The site on bacterial L-rhamnose mutarotase posed a problem of mixed chemistry. Its largely helical surface interspersed acidic and basic side chains with aliphatic and aromatic ones, so a binder had to cover nonpolar groups while compensating any charges it shielded from water.

Target sequence: MKQAFVMQLKPGCEAQYRQRHDEIWPDLVVLLKDYGIADYHIYLQPQTLQLFAHCSVPDNFDGAALKQEAVMQRWWHSMSPLMATLPGSHEPLSIPLQPMFCLE

Starting antibody Fv: VH: EVQLLESGPGLVKPSQTLSLTCTVSGGSISSSSLAWSWIRQHPGKGLEWIGYITFSGNTLYNPSLKSRVAMSVDTSKNQFSLTLSSVTAADTAVYYCARLNRKTDTFDIWGQGTLVTVSS VL: DIQMTQSPSSLSASVGDRVTIACRASQSILNWVNWYQQKPGKAPKLLIYAAKKLQSGVPSRFSGSGSGTDFTLTISSVRPEDFATYFCQQSFSSPYTFGQGTKVDIK

Predicted structure:
Amino acid sequence: MKQAFVMQLKPGCEAQYRQRHDEIWPDLVVLLKDYGIADYHIYLQPQTLQLFAHCSVPDNFDGAALKQEAVMQRWWHSMSPLMATLPGSHEPLSIPLQPMFCLE
Amino acid sequence: EVQLLESGPGLVKPSQTLSLTCTVSGGSISSSSLAWSWIRQHPGKGLEWIGYITFSGNTLYNPSLKSRVAMSVDTSKNQFSLTLSSVTAADTAVYYCARLNRKTDTFDIWGQGTLVTVSS
Amino acid sequence: DIQMTQSPSSLSASVGDRVTIACRASQSILNWVNWYQQKPGKAPKLLIYAAKKLQSGVPSRFSGSGSGTDFTLTISSVRPEDFATYFCQQSFSSPYTFGQGTKVDIK
């Protein structure tokens, strides 16, 4: 199934955000693959600094369990200075997007 | 409780392939919060992480060994395995299997270790 | 790769002494350091994780401290069973790396 969401980058953090993902931790890649996440793309709207993401997840995807993984928590901690986060957390503030059309 | 036990030949000739199997008992290998690791200890030296495999078959290897290492998992036998190709005397070590707890990032359960000697 | 450097390489202590072992990371690893004890002919045993959290079943005389690059394992009053080699290990990023070890011997 498809998931999409939007996050918010802080001003001046565009290059560093891109670089951090170019150098993504191999442990995080293994974790995301274990959870079945595929076709994960992130796009920046350069005027608003919104980050639009979409991916495919399996039907049995356990997003709550993924959030509890130590690698995920470490990644969020390392990225949290660059982007808006949930109150009291390093988790990125993200807004789920509703699917509106799919061309097969 | 959960226990890990290494098995395989203790003597391997140079240029051959070292093969080890770890059997997990007292618990299931099939858990998304765990990874199954190989770690070796050279005589008179420290510990070197070789890599891990998850029950889904995804692997991560130490870059220093990546070209020679392969790991596999057999969930029906509750086992995971290591092969190291083209061995030399430098690969002589005690080989441990260890459980990586991904909730805490700890090697919290270790096998007893098995000495593998590379000698002609 | 993140290098983990321990000091001292060895030390001698009498039963009842306070023992302190230092570990330095080549870059910040926040609090993602573990400590292991290894006795001759045995596998390492986890003592401390996340810099200062005590693993279940480990005596309270063991403690950990530090953050960033500098970490310490302390044995408040060493016992005969504590004479062993101690390793720090970073769990911040792969490849996971260990310090070279600190041997604690009886004086």

All structures and outcomes described here were computed, and none was confirmed by experiment. The prefixes H: and L: mark the antibody's heavy and light chains, and unprefixed residues belong to the target. Numbering is sequential along each chain. Each candidate was built from and compared with the template, the best design up to that point.

The first candidate combined H:S33D, H:L60K, H:R102K and H:D105E. H:S33 had grazed E69, H:L60 had rested on P26 and D27, and H:D105 had formed a salt bridge with R74. H:R102 had packed against L31, paired with D34 and shared a backbone hydrogen bond with A70. Predicted affinity fell sharply, and no reliable pose emerged. The two CDR-H3 substitutions preserved charge but altered shape and reach, which may have disrupted the salt bridges, although no single change could be blamed.

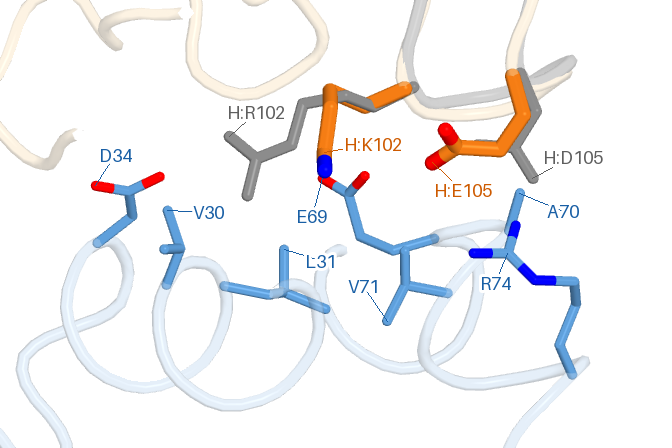
H:R102K and H:D105E are overlaid on the template's pose near D34, A70 and R74, with old side chains gray, new ones orange and target residues blue. Each close-up shows one of several predicted models, with close polar atoms joined by dashes; some don't hold up in repeat predictions, and the text doesn't count them.

In CDR-H2, H:S56Y replaced a serine that only brushed D34. The modelled interaction was essentially unchanged, and the template stayed. Tyrosine packed against D34, but a neutral ring probably offered little to a carboxylate.

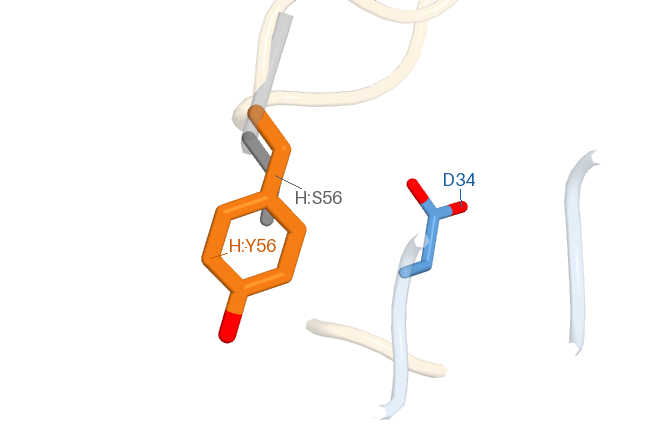
H:S56Y is shown beside D34.

H:R102N changed only the CDR-H3 arginine that contacted L31, D34 and the A70 backbone. The modelled interaction became far weaker, and the antibody could not be placed with confidence. Asparagine is short and neutral, so it presumably could replace neither the salt bridge to D34 nor the packing against L31.

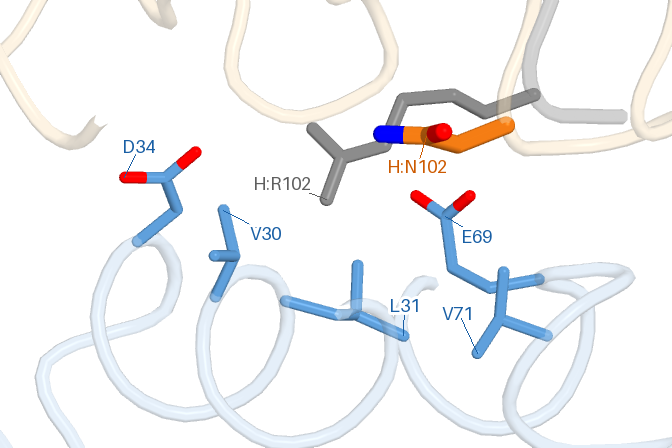
H:R102N is shown with V30, L31, D34, E69 and V71.

H:L60R exchanged the CDR-H2 leucine lying against P26 and D27. Predicted affinity increased, and this candidate became the template. Arginine packed against P26 and V30 and formed a salt bridge with D27, suggesting that its aliphatic stem and charged tip both found partners. Nearby, the L:S94 backbone gained a hydrogen bond to D27, while those from L:Y96 to D27 and from the L:S91 backbone to R74 were lost.

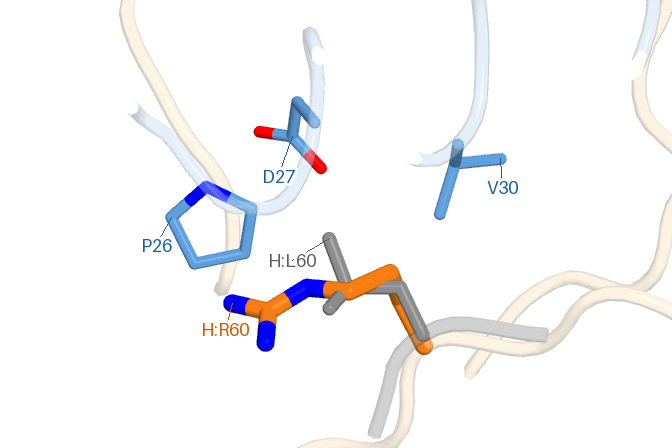
H:L60R is shown with P26, D27 and V30.

The next candidate paired H:S56K with L:S91A in CDR-L3, replacing serines in marginal contact with D34 and R74, respectively. The modelled interaction grew stronger, and both substitutions were carried forward. Lysine lay against D34 and hydrogen-bonded to its backbone, whereas alanine remained at the fringe of R74. A positive charge near D34 was a plausible source of the gain, but neither change was tested alone.

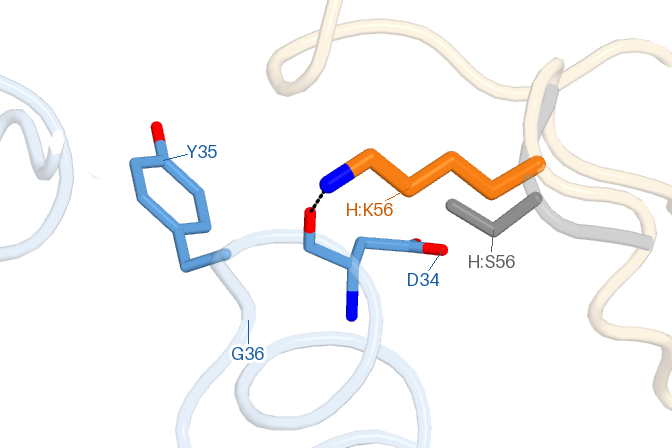
H:S56K is shown with D34, Y35 and G36.

H:T54N, H:K56N, H:R102N and H:K103Y were introduced together. The original residues at the first three positions all engaged D34, H:R102 also bonded to the A70 backbone, and H:K103 hydrogen-bonded to Q68. A large decrease in predicted affinity followed, with no dependable pose. H:R102N had done similar damage alone and could have accounted for the result, leaving the other effects unresolved.

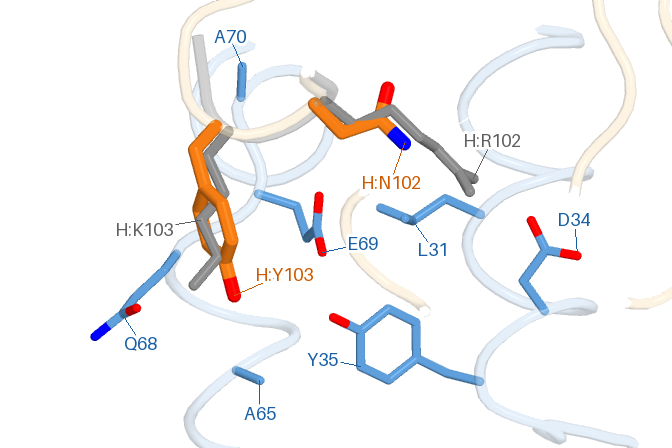
H:R102N and H:K103Y are overlaid on the template's pose near L31, D34, Q68 and A70.

In CDR-H1, H:S33N replaced the serine at the edge of E69. Predicted affinity held level, and the substitution was not kept. Asparagine hydrogen-bonded to Y35, E69 and the A65 backbone, and H:R102 gained packing and a salt bridge with E69, while L:F92 lost its packing against R74. That loss, or the cost of stripping water from polar groups, may have offset the added bonds.

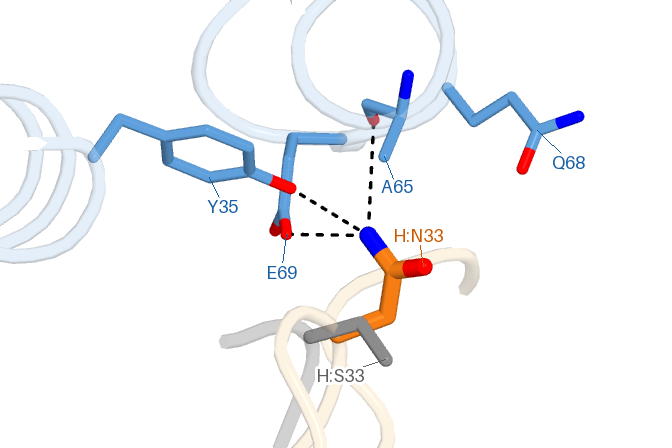
H:S33N is shown with Y35, A65, Q68 and E69.

H:K103R altered the CDR-H3 lysine that hydrogen-bonded to Q68. The modelled interaction strengthened, giving a new template. Arginine packed along Q68 and E69 and formed a salt bridge with E69. Because the charge was unchanged, the benefit probably came from the reach and broad hydrogen-bonding edge of the guanidinium group.

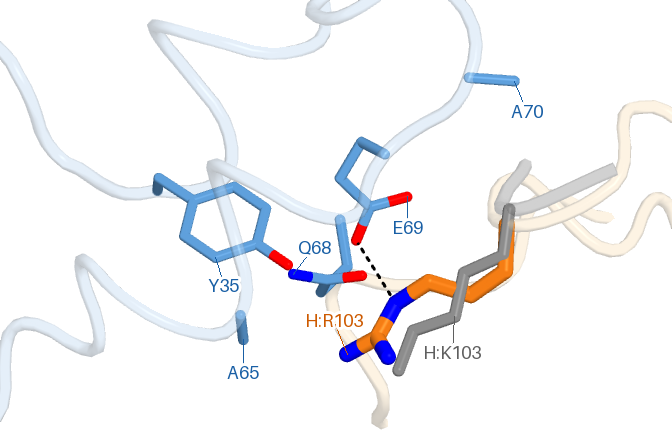
H:K103R is shown with Q68, E69 and neighboring target residues.

Another candidate carried H:S33D and H:R102E. The serine had lightly touched Y35 and E69, and the arginine had contacted L31, D34 and A70. Predicted affinity dropped steeply, leaving the pose uncertain. Charge reversal next to D34 likely turned attraction into repulsion, and an aspartate near E69 may have added to it.

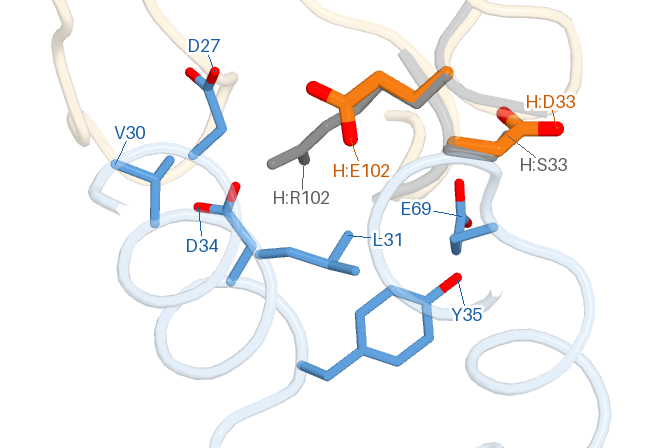
H:R102E and H:S33D are overlaid on the template's pose near L31, D34, Y35 and E69.

L:S93I replaced a CDR-L3 serine that scarcely reached D27. There was no appreciable change in predicted affinity, so serine was retained. Isoleucine packed against W25, but this nonpolar contact was perhaps too peripheral to matter.

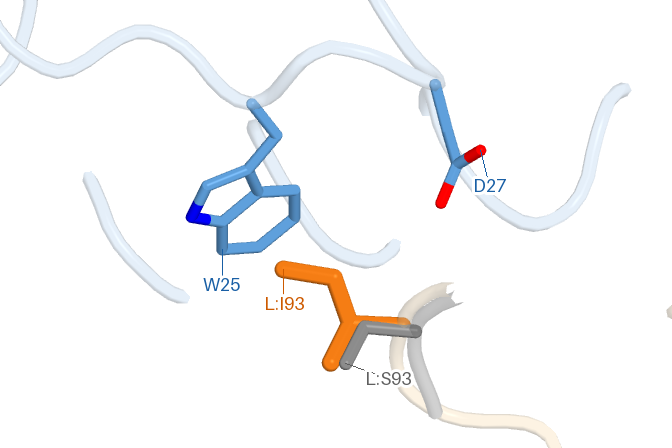
L:S93I is shown with W25 and D27.

H:T54S removed a methyl group from the CDR-H2 threonine that packed against D34 and hydrogen-bonded to it. Predicted affinity rose, and serine entered the template. The hydrogen bond survived without the packing, and the H:R103 backbone gained a hydrogen bond to E69. The hydroxyl thus appeared to be the useful group, and the smaller side chain may have let the loops settle more favorably.

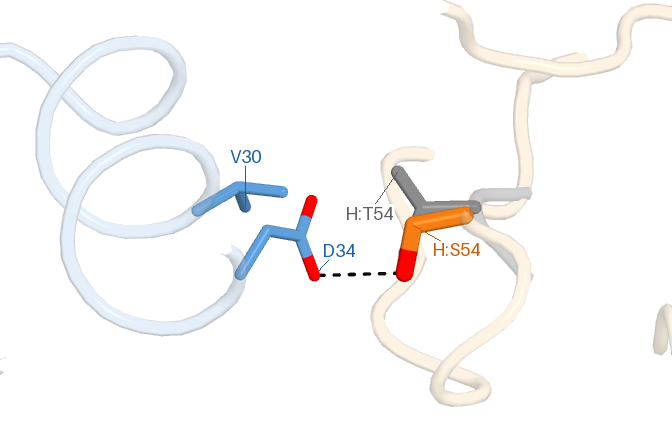
H:T54S is shown with V30 and D34.

H:R60W and H:R102Y put aromatic rings in place of the arginines that paired with D27 and D34 and lay against P26, V30 and L31. The modelled interaction weakened greatly, and no trustworthy pose was obtained. Bulky neutral rings presumably could not stand in for the salt bridges, although the two effects were not separated.

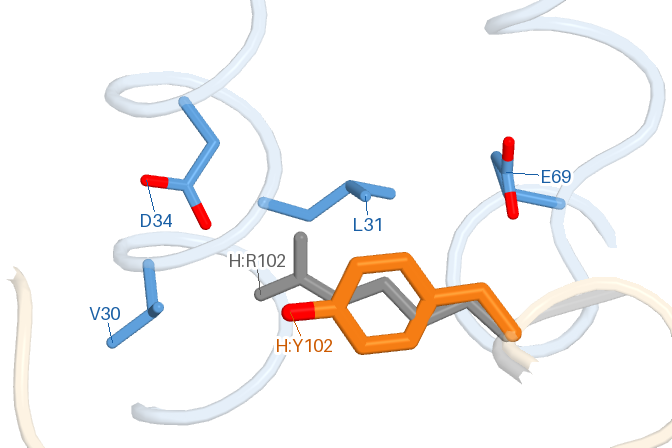
H:R102Y is overlaid on the template's pose near V30, L31, D34 and E69.

In CDR-L3, L:F92N replaced a phenylalanine that packed against R74 and bonded to it through its own backbone. The modelled interaction was about as strong as before, and the template kept phenylalanine. Asparagine lost the packing but preserved the backbone hydrogen bond, suggesting that the ring contributed little.

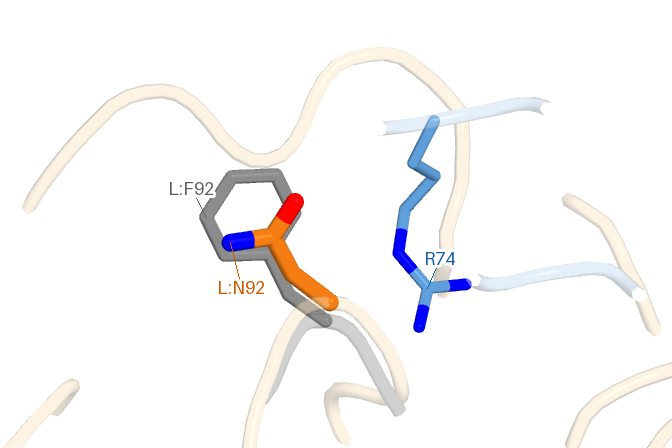
L:F92N is shown beside R74.

A further candidate combined H:S32V, H:R60L, H:N101R and L:S94T. H:S32 had touched Y35 and hydrogen-bonded to the D34 backbone, and H:R60 had engaged P26, D27 and V30. H:N101 had no persistent target contact, while L:S94 had hydrogen-bonded to D27 through both backbone and side chain. Predicted affinity increased, and all four substitutions were adopted. H:V32 packed against Y35, the restored H:L60 against P26 and D27, and L:T94 against D27, while H:R101 found no steady partner. The contacts did not readily explain the gain, since polar bonds had been lost. Cheaper desolvation or longer-range attraction between H:R101 and the acidic residues may have contributed, but the result did not show that leucine itself was preferable to H:R60.

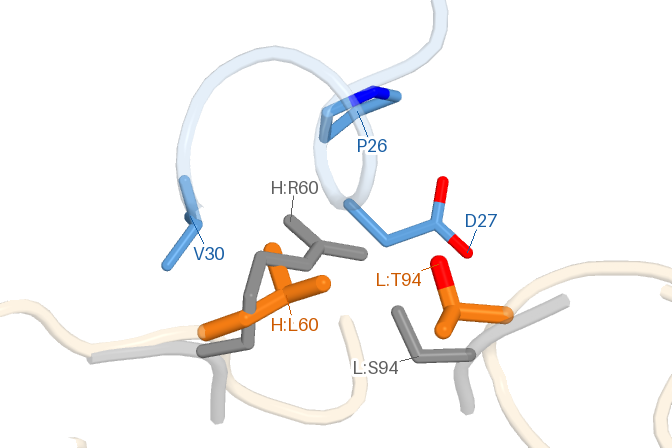
H:R60L and L:S94T are shown with P26, D27 and V30.

L:Y96T shortened a CDR-L3 tyrosine that by then only skimmed D27. Predicted affinity stayed much the same, and the change was set aside. Threonine made no lasting target contact, and L:T94 lost its packing against D27, so neither contact seemed to carry much weight.

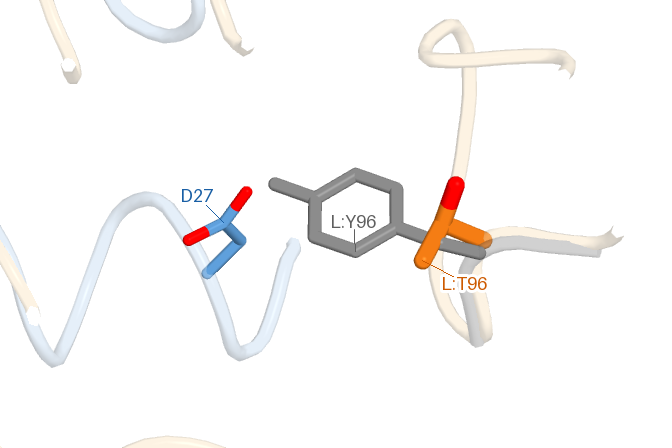
L:Y96T is shown with D27.

L:A91P replaced an alanine whose backbone hydrogen-bonded to R74 in this template. The modelled interaction was neither clearly stronger nor weaker, and alanine remained. Proline kept the bond, consistent with an acceptor role for the backbone carbonyl, which proline also provides.

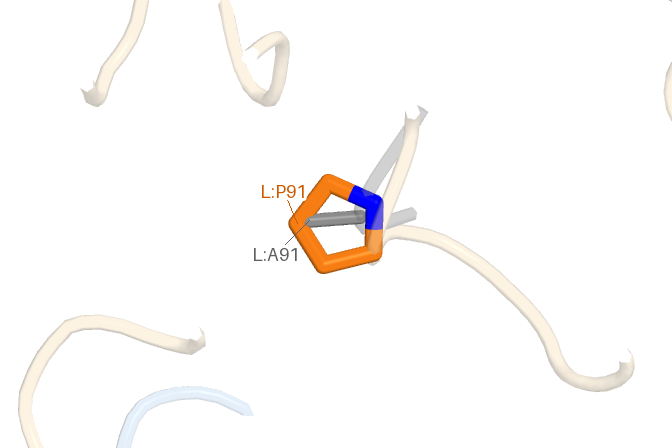
L:A91P is shown with no target residue close enough to be drawn.

L:A91S returned the same alanine, with its backbone bond to R74, to the starting serine. Predicted affinity was again effectively unchanged, as was the template. The bond persisted, apparently indifferent to which of these small side chains was present. This also suggested that H:S56K had supplied the earlier joint gain, although the surrounding sequence had since changed.

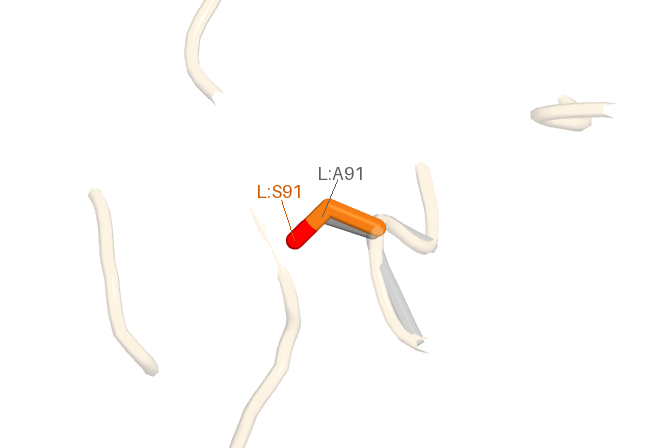
L:A91S is shown without target residues, none being near enough to draw.

H:L60Y and H:R102S replaced the leucine on P26 and D27 and the arginine contacting L31, D34 and A70. The result was a much weaker modelled interaction with no well-defined pose, and the candidate was discarded. Loss of the arginine was the likely cause, as every candidate lacking it had fared similarly, but a cost from tyrosine could not be excluded.

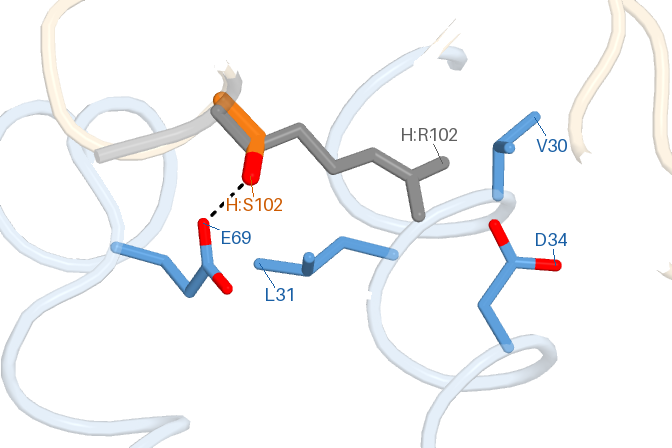
H:R102S is shown with V30, L31, D34 and E69.

The best design overall carried H:S32V, H:T54S, H:S56K, H:N101R, H:K103R, L:S91A and L:S94T, with H:L60 restored. Its predicted affinity was far higher than that of the starting antibody, and its interface was modelled with confidence.

Final sequence: VH: EVQLLESGPGLVKPSQTLSLTCTVSGGSISSVSLAWSWIRQHPGKGLEWIGYISFKGNTLYNPSLKSRVAMSVDTSKNQFSLTLSSVTAADTAVYYCARLRRRTDTFDIWGQGTLVTVSS VL: DIQMTQSPSSLSASVGDRVTIACRASQSILNWVNWYQQKPGKAPKLLIYAAKKLQSGVPSRFSGSGSGTDFTLTISSVRPEDFATYFCQQAFSTPYTFGQGTKVDIK

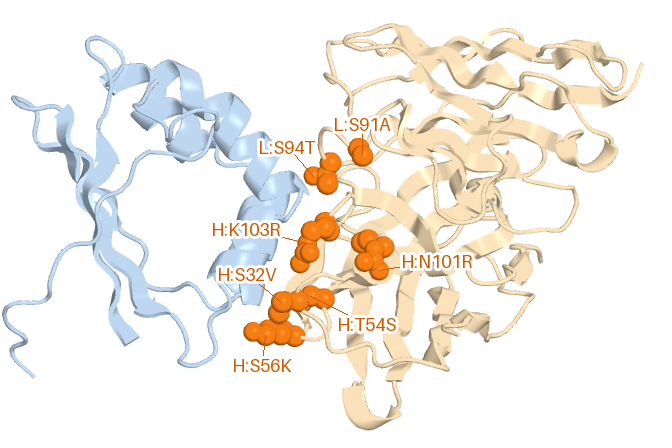
The whole final complex is shown with the target pale blue, the antibody pale orange and the side chains that differ from the start as orange spheres.

Taken together, the predictions favored a binder that met the target's acidic residues with basic side chains and hydrogen-bond donors. The clearest preference was for H:R102, which joined a salt bridge to D34 with packing against L31 and a backbone bond to A70. Around D34, they favored a small hydroxyl at H:S54 and probably a positive charge at H:K56, alongside the hydrogen bond from H:N58. Toward E69, H:R103 was preferred to lysine. The patch around P26 and D27 accommodated H:L60 or H:R60, with arginine ahead in the only isolated comparison.

The rest of the modelled interface included the salt bridge from H:D105 to R74 and backbone bonds to R74 from L:A91 and L:F92, where the side chains tolerated change. Nonpolar cover came from H:V32 on Y35, H:Y52 on V30, L:W32 on A70 and R74, and L:L30 on H77, although these contacts were not tested individually. Extra contacts from H:S33N, H:S56Y and L:S93I brought no predicted benefit. Above all, the predictions argued against replacing H:R102 and, less certainly because those changes never came alone, against placing acidic side chains opposite D34 and E69.